# Nanobody substitutions against the kinase BtrW

The target is the serine/threonine-protein kinase BtrW from Roseovarius.

Target sequence: MIPDPAGQHLTLHTRASNLAVREVLARTRDWLHACAMPDEACGTVELVLAEALNNIVEHAYPPETPGDIQIALALHPARLVAILSDQGAALPGLCPPDGLLPEHDVARGALPEGGFGWFLIRDLTDRIDYRRAAGCNHLTLEFHRAPL

Starting nanobody, numbered sequentially along its chain: EVQLVESGGGVVQPGGSLRLSCAASGFSFSYRRMHWVRQAPGKGPEWVSSINPGGGNTLYADSVKGRFTISRDNSKNTLYLQMNSLRPEDTALYYCARTGFYYDGGRPTGVWWDYSSQGTLVTVSS

Structure prediction before any mutation:
């Protein structure tokens, strides 16, 4: 049974593991296609979510005791909102890195060290918000959506 | 194929104004952060400004802050740069661009500017 493509919300729960993240991303991509999001936009959302979820897998929980991740997607007329929640360790500095653009000539493929994941997330979203409350991390990512 | 076509450059005296346009096609323009990058004679590319996909968040290099205004019209797939109080050091070839990312093992390892045209030349001289 295929989920109703007219649905405005998708909530997924998974373990903080690489395999589980891959499965969640596949489910998310299917849902976005069912909501008639253009292929390039679906790819952009998947890339951002993959990087954000991988950050949680790598940093939020001890490797021997992985916790849970909740992914809540809400489709609005002008935006897609994704909220990633976990009970792991807080993000250092209690804010996402600023993801500054490199000052070097990166048009030639030169690669700055570190920070690419957060630069990608910031570059491909309209808004990032992070909150730590009651032992939980909440990362909100907003994507622009063109009218159907 | 991705196309970014700039226009609106020209010769202007110091203190003057120009408005650059960039017509985009071949990708989902409204889903991408867009950038203006310039290259002065004998220098490497210099980032000038960026605007988020929704148009509400803008960033500027310190050298142009207060004088340049980036904007976009997603219904027309067009990016703009309003340049006021132009100075001789603003002389450059101006490009609109989007970013591309290099990946290794499913993680981004680098970033590059995706240009698709010759740019538009701005010359500020008396």
């Amino acid at each position: 049974m295929i989920p109703d493509p007219a649905g405005q919300h998708l909530t997924l729960h998974t373990r903080a593991s690489n395999l589980a993240v891959r499965e969640v991303l596949a489910r998310t991509r299917d849902w976005l296609h069912a909501c008639a999001m253009p292929d390039e936009a679906c790819g952009t959302v998947e890339l951002v979510l993959a990087e954000a979820l991988n950050n949680i897998v790598e940093h939020a929980y001890p490797p021997e005791t992985p916790g849970d991740i909740q992914i809540a997607l809400a489709l609005h007329p002008a935006r897609l909102v994704a909220i990633l929640s976990d009970q792991g360790a807080a993000l250092p500095g209690l804010c996402p890195p600023d993801g500054l653009l490199p000052e070097h000539d990166v048009a030639r493929g030169a690669l700055p060290e570190g920070g690419f994941g957060w630069f990608l997330i910031r570059d491909l979203t309209d808004r990032i918000d992070y909150r730590r409350a009651a032992g939980c991390n909440h990362l909100t990512l907003e994507f622009h959506r063109a009218p159907l | 194929e991705v196309q970014l076509v700039e226009s609106g450059g020209g010769v202007v005296q110091p203190g003057g104004s120009l408005r650059l346009s960039c017509a985009a096609s071949g990708f989902s323009f409204s889903y991408r952060r867009m950038h203006w990058v310039r290259q002065a004679p004998g220098k490497g590319p210099e980032w000038v400004s960026s605007i988020n996909p929704g148009g509400g968040n803008t960033l500027y290099a310190d050298s142009v802050k207060g004088r340049f205004t980036i904007s976009r019209d997603n219904s027309k797939n067009t990016l703009y740069l309003q340049m006021n109080s132009l100075r001789p050091e603003d002389t450059a070839l101006y490009y609109c661009a989007r970013t591309g990312f290099y990946y290794d093992g499913g993680r981004p390892t680098g970033v590059w500017w995706d240009y698709s045209s010759q740019g538009t030349l701005v010359t500020v001289s008396s």

All structures and outcomes here are computed predictions, unverified by measurement.

## Arginine 107 to lysine, glycine 110 to tryptophan

Binder Arg107 forms salt bridges with target Glu51 and Glu58 and contacts Asn54 and Asn55. Binder Gly110 grazes target Leu111 and Phe116. Are these substitutions expected to increase affinity?

Result: No; no change is expected, so the starting sequence remains the working design. Lys107 holds no steady contact, while Trp110 rests against target Leu47, Phe116 and Leu120, and the pose shifts. New hydrophobic packing may offset the lost salt bridges.

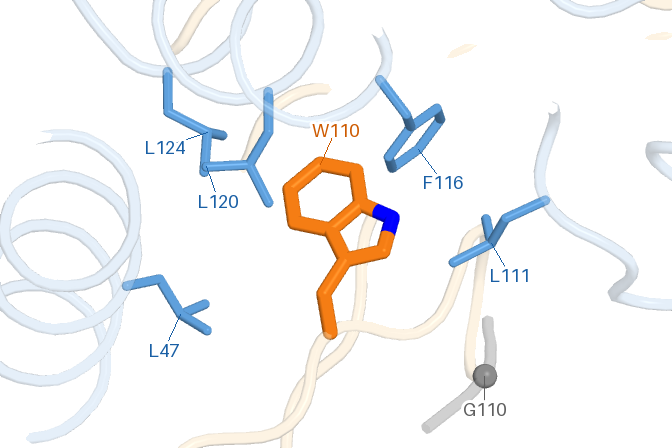
Glycine 110 to tryptophan near target Leu47, Phe116 and Leu120, with the old binder overlaid on the new pose (old side chain gray, new orange, target residues blue). Here and below, any dashes link polar atoms that lie close in one sampled model; the text follows the consensus of the predictions, so the two can differ.

## Tyrosine 115 to alanine

Binder Tyr115 has no steady contact with the target. What is the expected affinity change for this variant?

Result: A decrease. The variant has no reliable pose, and target contacts do not explain why. The ring may support the binder's own loop.

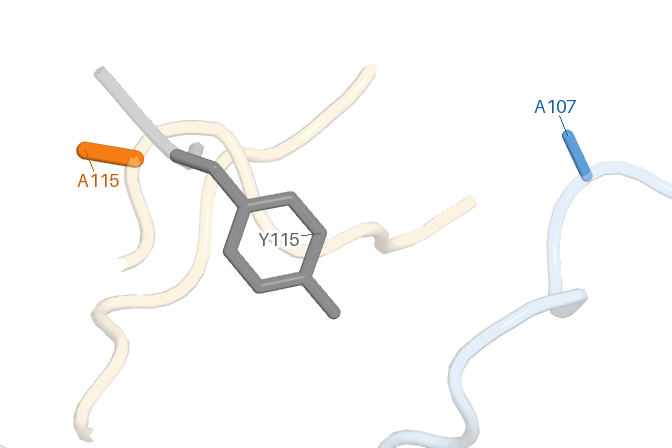
Tyrosine 115 to alanine, with target Ala107.

## Arginine 33 to glutamine, asparagine 52 to arginine, tyrosine 102 to asparagine

Binder Arg33 hydrogen-bonds to the backbone of target Arg122 and lies against Asp123. Binder Asn52 hydrogen-bonds to target Asp126, while binder Tyr102 has no lasting contact. With these substitutions, would you predict a stronger or weaker binder?

Result: Weaker, by prediction. The binder cannot be placed with confidence. Disrupted hydrogen bonds are a plausible cause, though no substitution is tested alone.

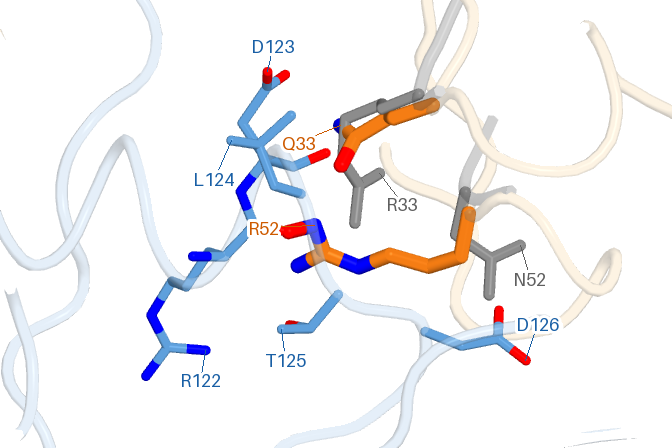
Asparagine 52 to arginine and arginine 33 to glutamine, with target Arg122 through Asp126.

## Proline 53 to threonine, threonine 99 to arginine, valine 111 to serine

Binder Pro53 touches target Thr125, Asp126 and His144. Binder Thr99 meets target Phe119 and hydrogen-bonds to Asp123, and binder Val111 sits against target Val106, Phe116 and Phe119. What is your verdict: tighter, looser or the same predicted binding?

Result: Much looser in the model, with no dependable pose. Arginine may crowd the space threonine fits, and serine may give up hydrophobic packing, but their effects cannot be separated.

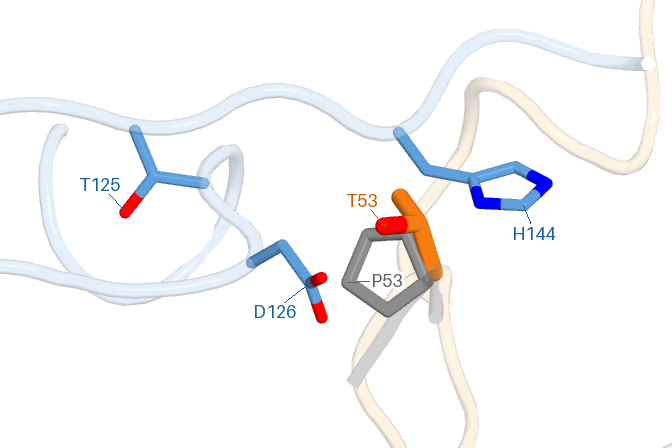
Proline 53 to threonine, with target Thr125, Asp126 and His144.

## Tryptophan 113 to phenylalanine

Binder Trp113 leans on target Leu101. How would predicted binding shift with phenylalanine here?

Result: It would likely weaken. No convincing pose emerges. In this design, the smaller ring may cover the leucine or brace the binder's loop less well.

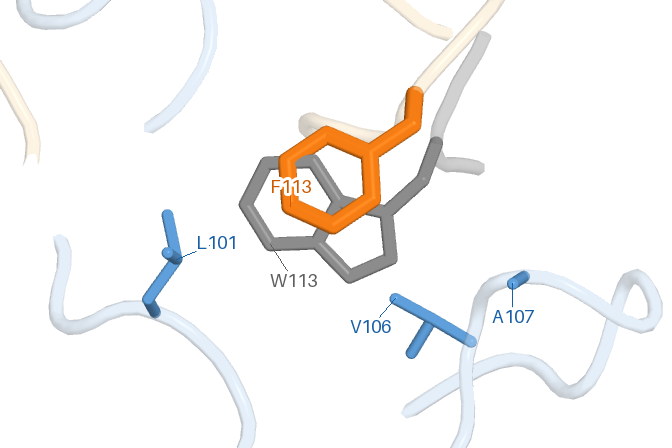
Tryptophan 113 to phenylalanine, overlaid on the earlier pose, with target Leu101, Val106 and Ala107.

## Tyrosine 31 to arginine, arginine 107 to lysine, proline 108 to tyrosine

Binder Tyr31 contacts target Ala41 and His144 through Ala146. Binder Arg107 pairs with target Glu51 and Glu58, and binder Pro108 fits against target Glu51, Phe116 and Leu120. Is it true that these substitutions would leave predicted binding unaffected?

Result: No, binding is expected to drop sharply, and the pose is uncertain. Lysine may again miss the salt bridges, and tyrosine may be too bulky at position 108.

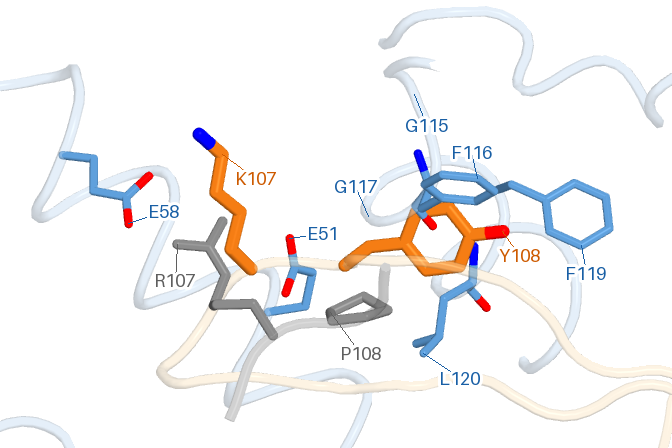
Proline 108 to tyrosine and arginine 107 to lysine, overlaid on the earlier pose, with target Glu51, Glu58, Phe116 and Leu120.

## Serine 28 to threonine, arginine 32 to serine

Binder Ser28 hydrogen-bonds to target Glu40 through both backbone and side chain. Binder Arg32 lies along target Leu124. Is this pair expected to increase affinity?

Result: No; a large decrease is expected, with no trustworthy pose. Threonine's extra methyl could disturb the hydrogen bonds, or the short Ser32 could leave the leucine uncovered.

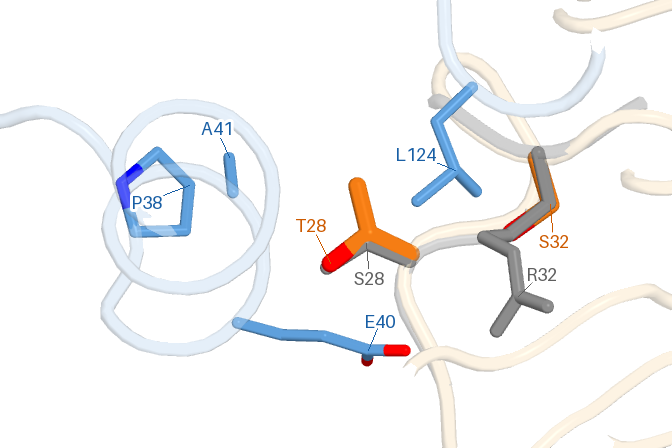
Serine 28 to threonine and arginine 32 to serine, overlaid on the earlier pose, with target Glu40 and Leu124.

## Serine 28 to asparagine, asparagine 52 to leucine

Binder Ser28 and Asn52 hydrogen-bond to target Glu40 and Asp126, respectively. What is the expected affinity change for this variant?

Result: A large decrease. The model cannot settle the binder's position. Leucine's side chain cannot hydrogen-bond to a carboxylate, and asparagine may fit poorly where serine sits; either could be responsible.

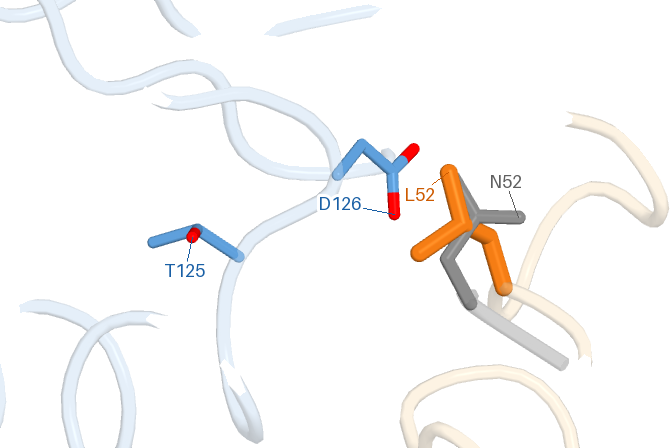
Asparagine 52 to leucine, with target Thr125 and Asp126.

## Valine 111 to isoleucine, tryptophan 112 to tyrosine

Binder Val111 touches target Val106, Phe116 and Phe119, whereas binder Trp112 has no consistent target partner. Would you predict a stronger or weaker binder?

Result: A weaker one is predicted, without a reliable pose. Both substitutions are conservative, yet isoleucine may fit awkwardly, or Trp112 may help shape the binder's loop.

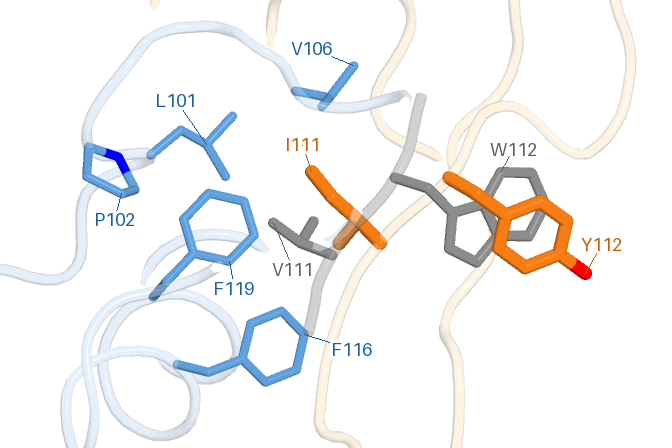
Valine 111 to isoleucine and tryptophan 112 to tyrosine, with target Val106, Phe116 and Phe119.

## Valine 111 to tyrosine

Here binder Val111, beside target Val106, Phe116 and Phe119, changes alone. What is your verdict: tighter, looser or the same predicted binding?

Result: About the same in the model, so the working design is still the starting sequence. Tyr111 keeps that packing and hydrogen-bonds to the target backbone at Val106 and Gly109. Losses elsewhere, including binder Arg107's hydrogen bond to target Asn55, may cancel the gain.

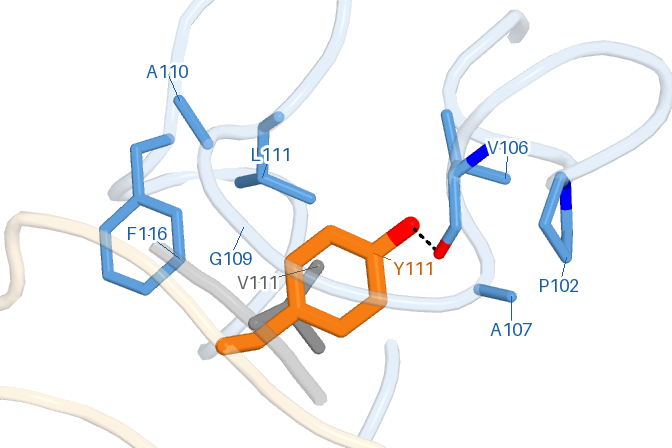
Valine 111 to tyrosine, with target Val106, Gly109 and Phe116.

## Tyrosine 31 to phenylalanine, proline 53 to valine, arginine 107 to glycine

Binder Tyr31 hydrogen-bonds to the backbone of target Ala146, and binder Pro53 touches target Thr125, Asp126 and His144. Binder Arg107 bridges target Glu51 and Glu58. How would predicted binding shift?

Result: It would likely weaken greatly. No pose is convincing. Glycine cannot form the salt bridges and branched valine may crowd position 53, though neither effect is isolated.

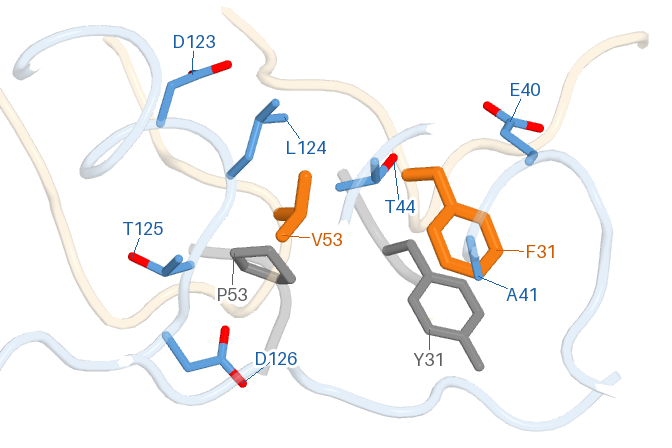
Tyrosine 31 to phenylalanine and proline 53 to valine, with target Ala41, Thr125 and Asp126.

## Glycine 56 to aspartate

Binder Gly56 makes no lasting contact with the target. Is it true that aspartate here would leave predicted binding unaffected?

Result: No, binding is expected to rise, and this variant becomes the working design. Asp56 forms a salt bridge with target Arg127, which probably outweighs repulsion from nearby target Asp126. Binder Arg33 also gains a hydrogen bond to the backbone of target Thr125, and binder Phe101 reaches target Leu124.

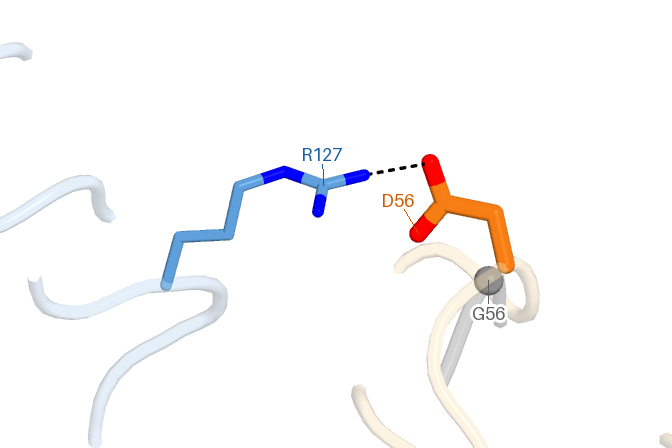
Glycine 56 to aspartate, with target Arg127.

## Glycine 54 to serine, proline 108 to valine, tryptophan 113 to phenylalanine

The backbone of binder Gly54 hydrogen-bonds to target Asp126. Binder Pro108 meets target Glu51, Phe116 and Leu120, and binder Trp113 now only brushes target Asp105. Are these substitutions expected to increase affinity?

Result: Yes, an increase is expected, and all three enter the working design. Ser54 keeps the backbone bond and adds side-chain hydrogen bonds to target Asp126 and His144. Val108 preserves the packing and hydrogen-bonds to target Glu51 through a backbone NH, which proline lacks. Phe113 merely grazes target Val106. Since that substitution fares worse alone in the starting design, the other two are the likelier contributors.

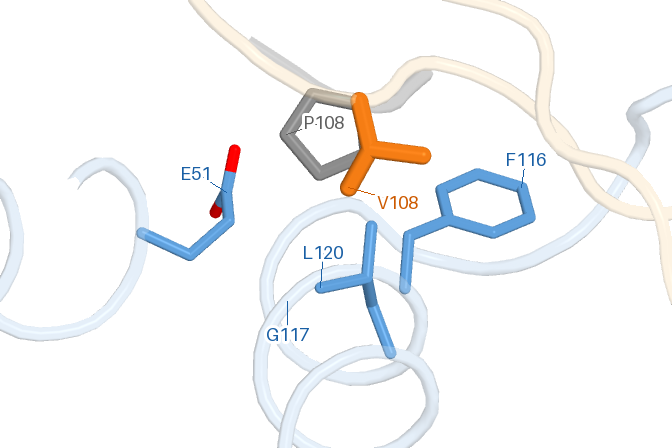
Proline 108 to valine, with target Glu51, Phe116 and Leu120.

## Arginine 33 to glutamate, arginine 107 to lysine, threonine 109 to valine

Binder Arg33 hydrogen-bonds to the target backbone at Arg122, Asp123 and Thr125. Binder Arg107 pairs with target Glu51 and Glu58, and binder Thr109 skims target Phe116. What is the expected affinity change?

Result: A large decrease, with no dependable pose. Glutamate cannot donate hydrogen bonds to backbone carbonyls and may repel target Asp123. Lysine may compound the loss.

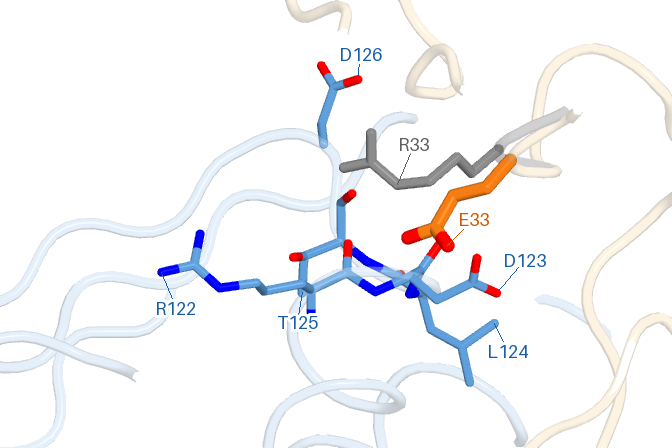
Arginine 33 to glutamate, overlaid on the earlier pose, with target Arg122 through Asp126.

## Proline 53 to alanine, phenylalanine 113 to tryptophan

Binder Pro53 rests against target Asp126 and His144, while binder Phe113 lightly touches target Val106. Would you predict a stronger or weaker binder?

Result: Stronger, by prediction, and both substitutions join the working design. Ala53 stays against target His144, and its backbone now hydrogen-bonds to Asp126. The restored Trp113 only brushes target Ala107. Freeing a backbone NH beside a carboxylate may help again, but the tryptophan could also contribute.

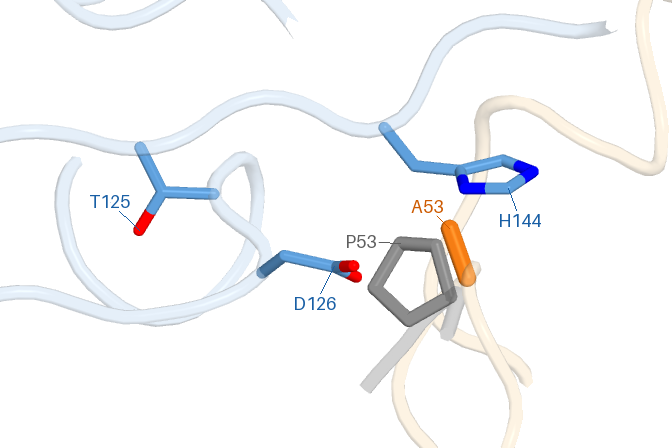
Proline 53 to alanine, with target Thr125, Asp126 and His144.

## Tyrosine 31 to aspartate

Binder Tyr31 lies against target Pro38, Ala41 and His144 through Ala146, hydrogen-bonding to the last residue's backbone. What is your verdict: tighter, looser or the same predicted binding?

Result: About the same in the model, and the working design keeps tyrosine. Asp31 makes only glancing contact, while binder Asn52 regains a hydrogen bond to target Asp126. The ring's broad contact apparently matters less than its extent suggests.

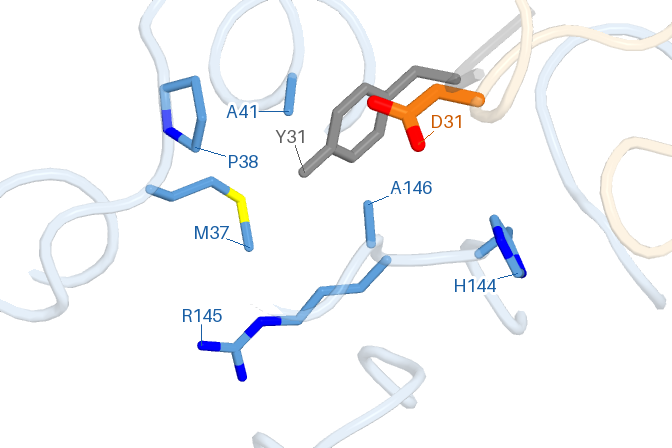
Tyrosine 31 to aspartate, with target Pro38, Ala41 and His144 through Ala146.

## Phenylalanine 27 to methionine

Binder Phe27 just reaches target Glu40. How would predicted binding shift with methionine here?

Result: It would probably not shift, and the working design is unchanged. Met27 makes the same faint contact, suggesting that either hydrophobic side chain serves at this edge.

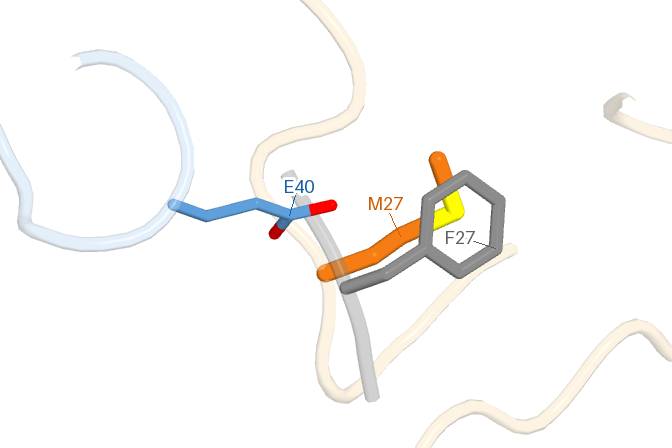
Phenylalanine 27 to methionine, with target Glu40.

## What this target wants from a binder

The best design carries proline 53 to alanine, glycine 54 to serine, glycine 56 to aspartate and proline 108 to valine. It is predicted to bind far better than the start, with moderate confidence in its modelled interface.

Final sequence: EVQLVESGGGVVQPGGSLRLSCAASGFSFSYRRMHWVRQAPGKGPEWVSSINASGDNTLYADSVKGRFTISRDNSKNTLYLQMNSLRPEDTALYYCARTGFYYDGGRVTGVWWDYSSQGTLVTVSS

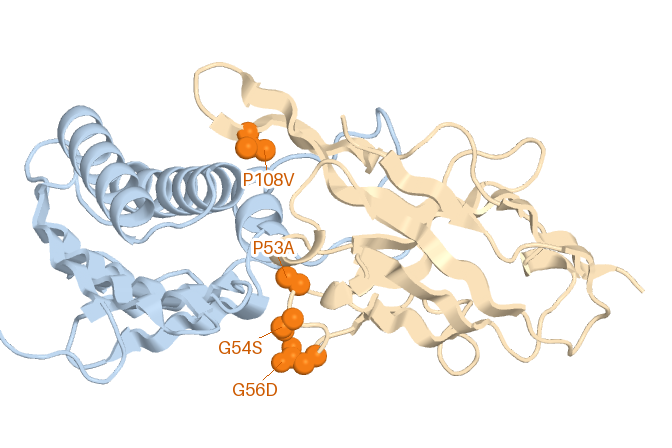
The final complex, with the target pale blue, the binder pale orange and side chains that differ from the start as orange spheres.

The predictions favor hydrogen-bond donors and positive charges facing the target's acidic residues. Binder Ser28 and Arg98 meet target Glu40; binder Arg33, His35 and Thr99 surround target Asp123; and binder Arg107 spans target Glu51 and Glu58. Compact residues with a free backbone NH appear useful: binder Ala53 and Ser54 join Asn52 at target Asp126, and binder Val108 reaches target Glu51. Aspartate is favored at binder position 56, although its salt bridge to target Arg127 is not a steady feature of the final model.

They also favor hydrophobic cover, with binder Phe101, Tyr103, Val108 and Val111 spread over target Leu47, Phe116, Phe119, Leu120 and Leu124. The binder tolerates methionine at 27, aspartate at 31 and tyrosine at 111, without predicted gain.

The predictions disfavor alanine at binder position 115 and, on its own, phenylalanine at 113. With less certainty, because these substitutions come in groups, they argue against larger side chains at 28, 52, 53 and 99, tyrosine at 108, and replacing the arginines at 32, 33 and 107.